Client: How does a binder grip a site that sets oily rings right beside charged side chains? My target is a DUF6508 domain-containing protein from Methanomicrobiaceae.

Target sequence: MTQMNSSSPLPLKQRLHVIAAFLPLFEHPGFTFGDWDEPEYVEPGVTTMPDFQFSGVAYAFIKTAYDHGWVCTDFNWPDWAHSPEAEGLRDDPEKMANATQEQLSRLLTVVIRQERFCEGALESAFESGLLTAICRRAVQLESVTDDGDV

Starting 94-residue minibinder: SEARRRELRKELEEAYEDYKELLDKYAHKVELTPEMRQLMMDAINYKAAAQRYLDKENITEDDLELAQDAIWESQAAQNQLEKLWKKAMEEKNS

Consultant: It has to cover the rings while giving nearby charges suitable partners. Here the binder, mainly through its third helix, meets the target's W77, P78 and F117, with R113 and R116 alongside. All the structures and outcomes we discuss are computed, and none is measured.

Client: What does E14->Q do? That binder residue, in the first helix, has no lasting contact with the target.

Consultant: The score is essentially unchanged, so the starting design stays. Q14 makes no steady contact either, and its lost charge probably lies too far away to matter.

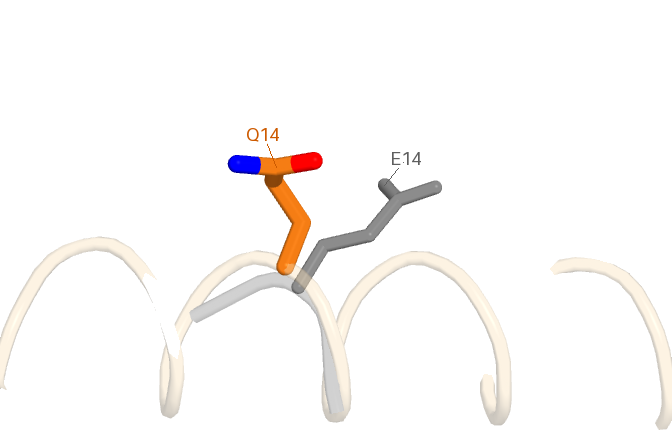
The E14->Q swap, with no target residue near enough to draw; close-ups show old side chains in gray, new ones in orange and target residues in blue. Throughout, dashed lines are the polar contacts of just the one model drawn; the description keeps to bonds found in a majority of the models.

Client: And N79->H? The binder's N79, in the third helix, only grazes the target's D79.

Consultant: This is predicted to boost binding and becomes the best design so far. H79 forms a hydrogen bond to the target's D79, perhaps because its ring places a donor where asparagine cannot.

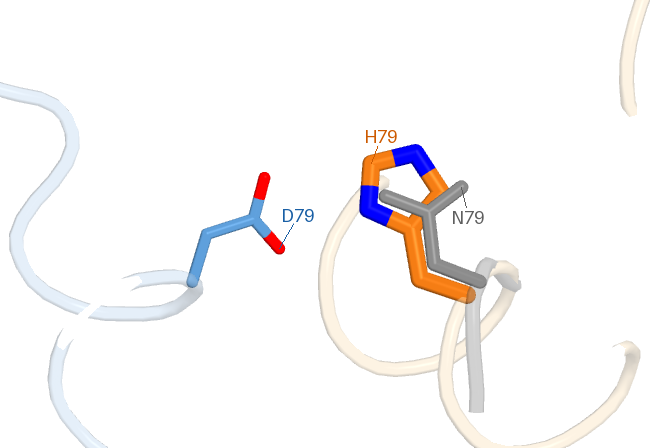
N79->H with the target's D79.

Client: What about D69->V + H79->N? The binder's D69 hydrogen-bonds to W77, lies against W77 and F117, and forms a salt bridge with R113. H79 has that bond to the target's D79.

Consultant: The candidate scores far below the best design so far, with no reliable binding pose. Valine can make neither of aspartate's polar links. Since the starting design manages with N79, I suspect the valine, though the swaps come together.

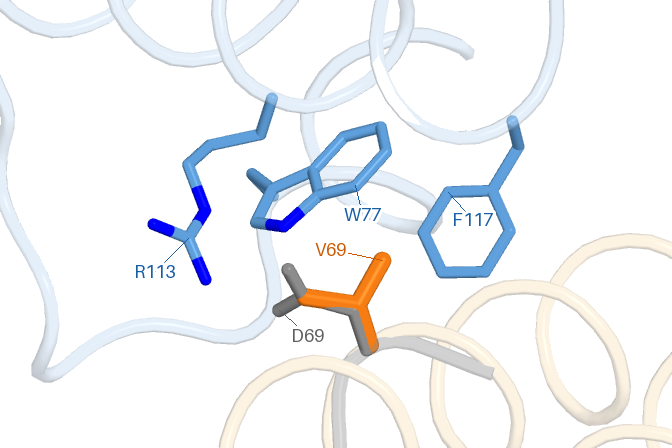
D69->V overlaid on the earlier pose, with target W77, R113 and F117.

Client: How does Y46->E + A76->K fare? The binder's Y46, in the second helix, rests on F117, and its A76 sits against the target's P78 and D79.

Consultant: It is far inferior by the score, and the binder finds no convincing placement. Glutamate puts a charge where a ring covers F117, while lysine may be too long for alanine's space. Either could be responsible.

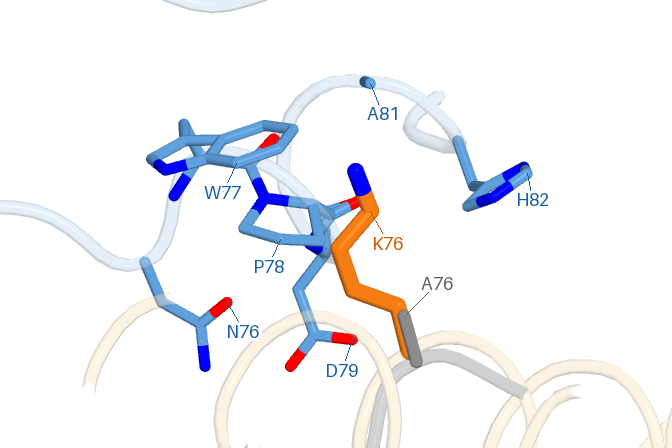
A76->K overlaid on the earlier pose, with target N76, W77, P78, D79, A81 and H82.

Client: Consider A70->I + E73->D. The binder's A70 touches F117, and its E73 lies across W77 and P78.

Consultant: Predicted binding drops sharply, leaving no dependable pose. Isoleucine may crowd F117, and aspartate keeps the charge while shortening the chain that covers the rings. I cannot separate the two effects.

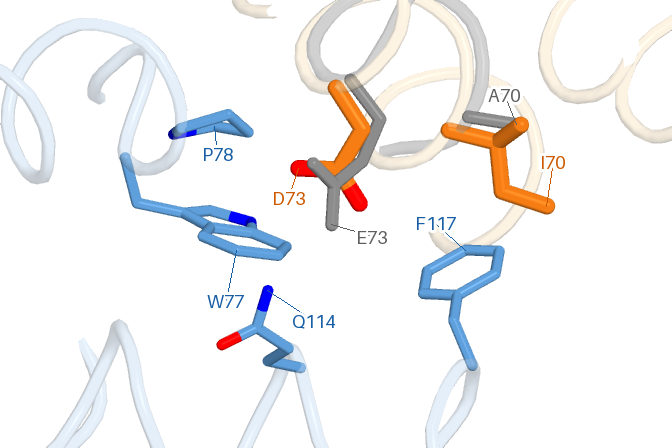
A70->I + E73->D overlaid on the earlier pose, with target W77, P78, Q114 and F117.

Client: What happens with D62->Y + D69->M? The binder's D62 pairs with R116, and D69 links to R113 and W77 while touching F117.

Consultant: This pair scores far lower, and its position on the target is uncertain. Both swaps remove an acid that partners an arginine, and greasy bulk presumably cannot make up for that.

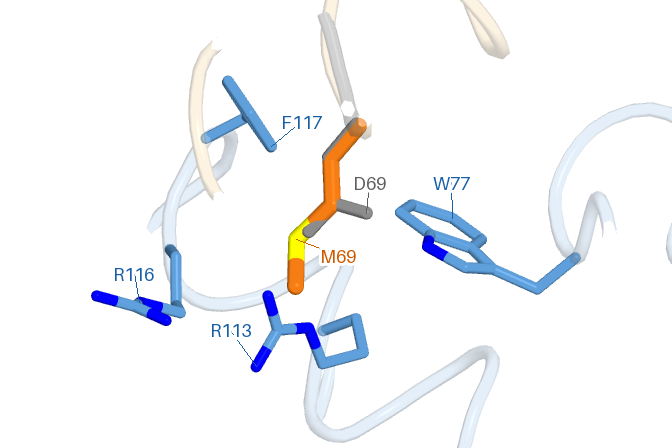
D69->M overlaid on the earlier pose, with target W77, R113, R116 and F117.

Client: And E73->Q alone, where the binder's glutamate lies on W77 and P78?

Consultant: It is far superior by the score, so it joins H79 in the best design so far. Q73 keeps both contacts and adds a hydrogen bond to the target's Q114. Glutamine has about the same reach without the charge, so it likely costs less to bury against these rings.

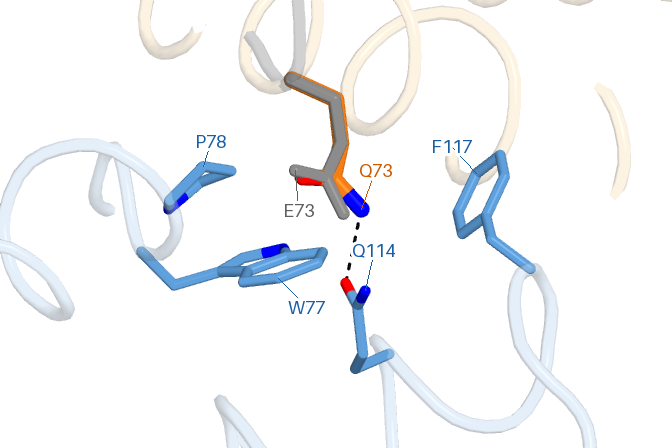
E73->Q with target W77, P78, Q114 and F117.

Client: What of Y53->L + W72->S? The binder's Y53, in the second helix, just brushes F117, while W72 spreads over the target's F75, N76, W77 and P78.

Consultant: The swaps are predicted to diminish binding greatly, and no trustworthy pose emerges. Serine offers little of tryptophan's broad surface, making it the likelier cause, but the leucine may contribute.

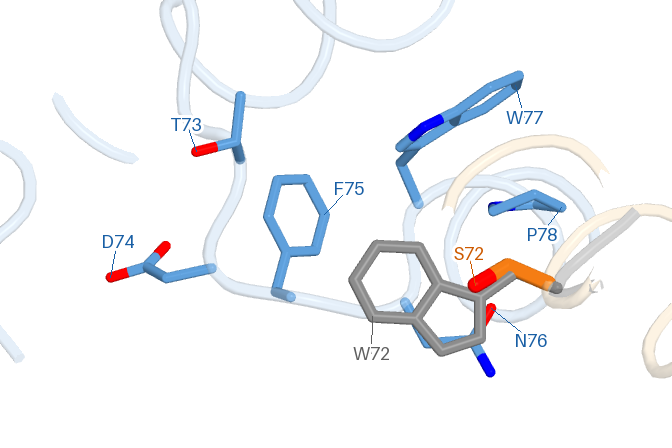
W72->S overlaid on the earlier pose, with target T73, D74, F75, N76, W77 and P78.

Client: How about D69->Y? That is the binder's aspartate between W77, F117 and R113.

Consultant: By itself it scores far below the best design so far, without a credible pose. Tyrosine can hydrogen-bond, but it is large and uncharged. Along with the valine and methionine candidates, this suggests the spot needs a compact acid that serves both W77 and R113.

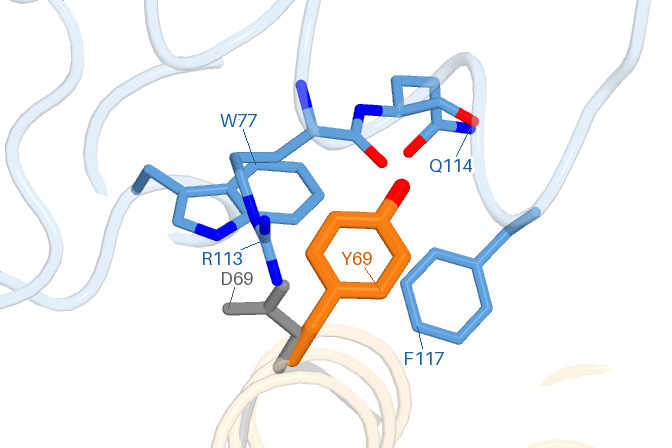
D69->Y overlaid on the earlier pose, with target W77, R113, Q114 and F117.

Client: And A76->D, at the binder's alanine against the target's P78 and D79?

Consultant: The result is far inferior by the score, with no well-defined placement. Aspartate adds bulk and brings a negative charge near the target's D79, so crowding and repulsion are both plausible.

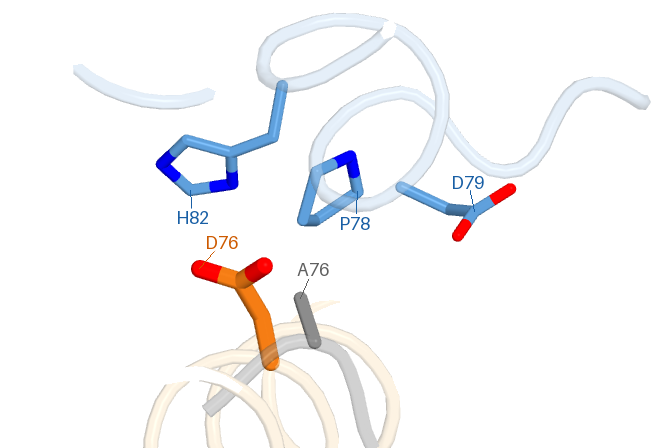
A76->D with target P78, D79 and H82.

Client: What does W72->M do? The binder's tryptophan covers the target's stretch from F75 to P78.

Consultant: It is predicted to diminish binding severely, and the pose becomes unreliable. Methionine is hydrophobic but narrow and flexible. As with the serine candidate, the likely loss is a wide, rigid face that spans several residues at once.

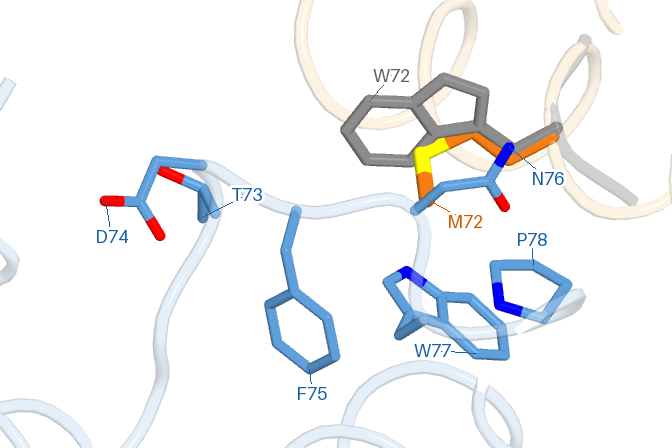
W72->M overlaid on the earlier pose, with target T73, D74, F75, N76, W77 and P78.

Client: What about D62->Y + A76->I? The binder's D62 bridges to R116, and A76 nestles by the target's P78 and D79.

Consultant: This scores far lower, with no settled arrangement of the two proteins. It removes a salt bridge and adds a branched side chain, so the blame is unclear. Still, lysine, aspartate and isoleucine at position 76 all appear in poorly scoring candidates despite their different charges, which points toward limited room.

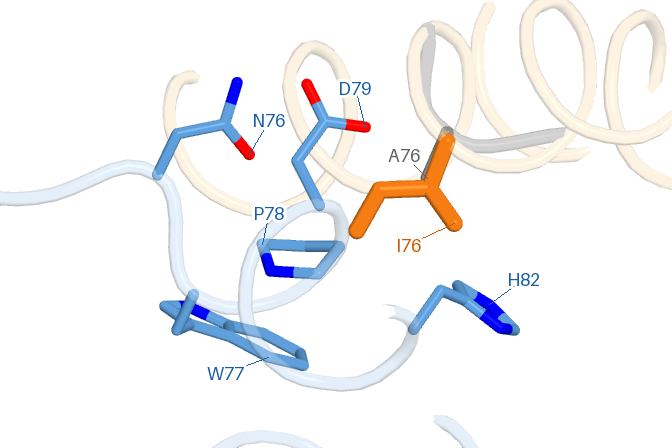
A76->I overlaid on the earlier pose, with target N76, W77, P78, D79 and H82.

Client: And E65->F + L66->E? The binder's E65 forms a salt bridge with R113, and L66 leans on R116 and F117.

Consultant: The candidate is far inferior by the score and lacks a believable pose. In effect, an acid and a hydrophobic residue trade places, which may mismatch both with their target neighbors.

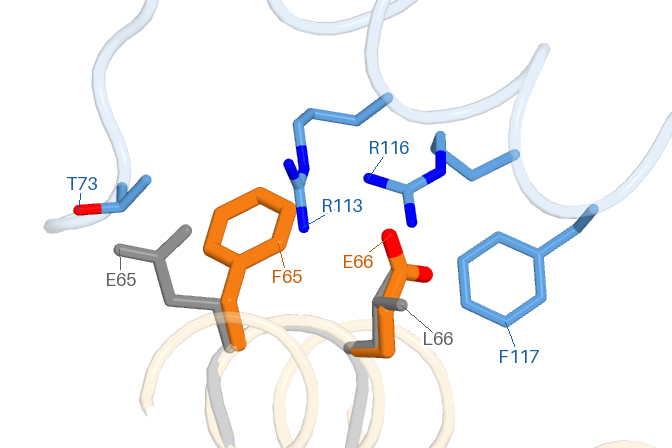
E65->F + L66->E overlaid on the earlier pose, with target T73, R113, R116 and F117.

Client: How does Y53->M do, where the binder's tyrosine skims F117?

Consultant: It scores about level, and Y53 stays. Methionine makes the same glancing contact, so this position seems peripheral. That adds to the suspicion that W72->S is the damaging partner of Y53->L.

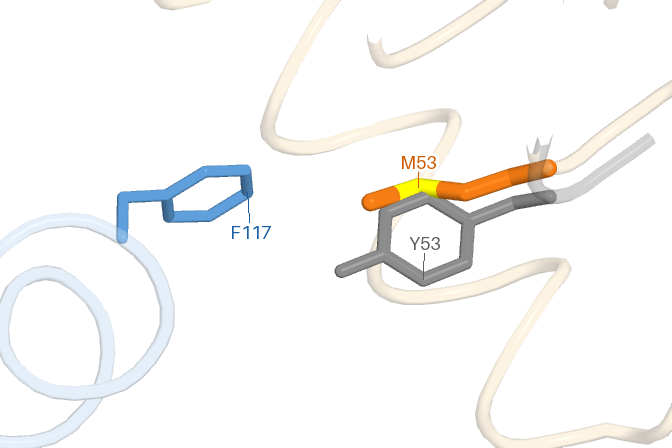
Y53->M with target F117.

Client: What about Y16->R + Q73->L? The binder's Y16, in the first helix, has no steady target contact. Q73 lies on W77 and P78 and hydrogen-bonds to Q114.

Consultant: Together they are superior by the score, and both enter the best design so far. L73 keeps W77 and P78 and also reaches F117, although the Q114 bond goes, as does the touch of the binder's A76 on the target's D79. R16 stays clear of the target. Leucine's fit among the rings is the natural explanation, but neither swap appears alone.

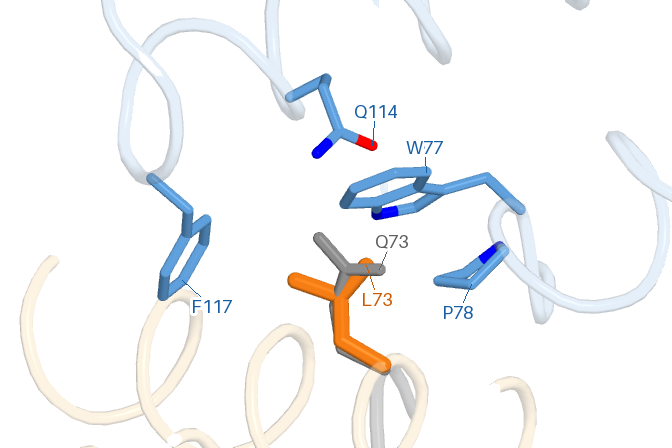
Q73->L with target W77, P78, Q114 and F117.

Client: And L66->E alone, at the binder's leucine against R116 and F117?

Consultant: That scores below the best design so far, so L66 stays. Glutamate still touches both residues and gains salt bridges with R113 and R116, so the contacts do not explain the decline. Possibly, drawing a charge out of water beside F117 costs more than the bridges repay. The drop is milder than with E65->F included, though the designs also differ elsewhere.

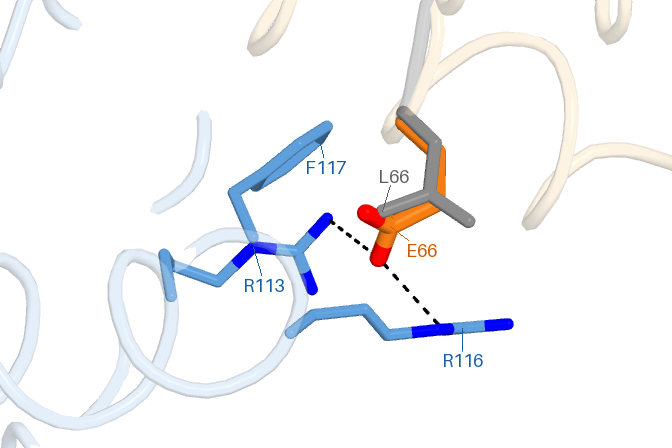
L66->E with target R113, R116 and F117.

Client: Which design comes out best overall?

Consultant: The one carrying Y16->R + E73->L + N79->H. It scores far above the starting design, and its interface is predicted with confidence.

Final sequence: SEARRRELRKELEEAREDYKELLDKYAHKVELTPEMRQLMMDAINYKAAAQRYLDKENITEDDLELAQDAIWLSQAAQHQLEKLWKKAMEEKNS

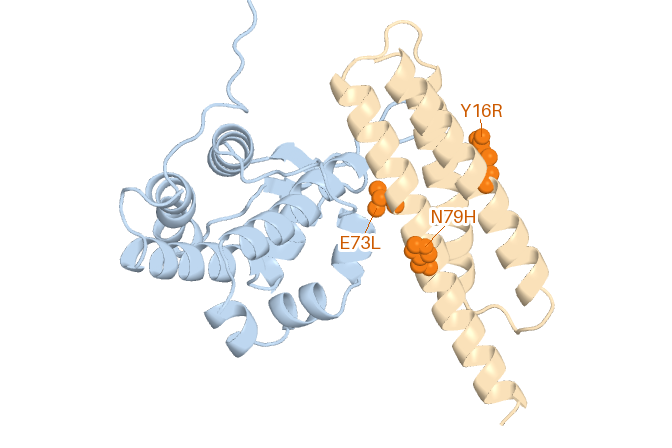
The final complex, with the target pale blue, the binder pale orange and side chains that differ from the start as orange spheres.

Client: So what does this target want from a binder?

Consultant: The predictions favor a hydrophobic center with precisely placed polar partners. On the binder, that means broad W72 over the target's F75 through P78, and an uncharged residue at 73, either glutamine or, in the best design, leucine. Around F117 they favor leucine over glutamate at 66. Y46 and small A70 also line that ring, though neither is changed alone.

Among the polar positions, they favor the binder's D69 for W77 and R113, and its H79 for the target's D79. D62 pairs with R116 and Q80 rests on the target's H82, but their separate worth is untested. The predictions argue against shrinking W72, replacing D69 with a nonpolar or aromatic residue, enlarging A76, or placing an acid at 66 or 73, even where it gains salt bridges.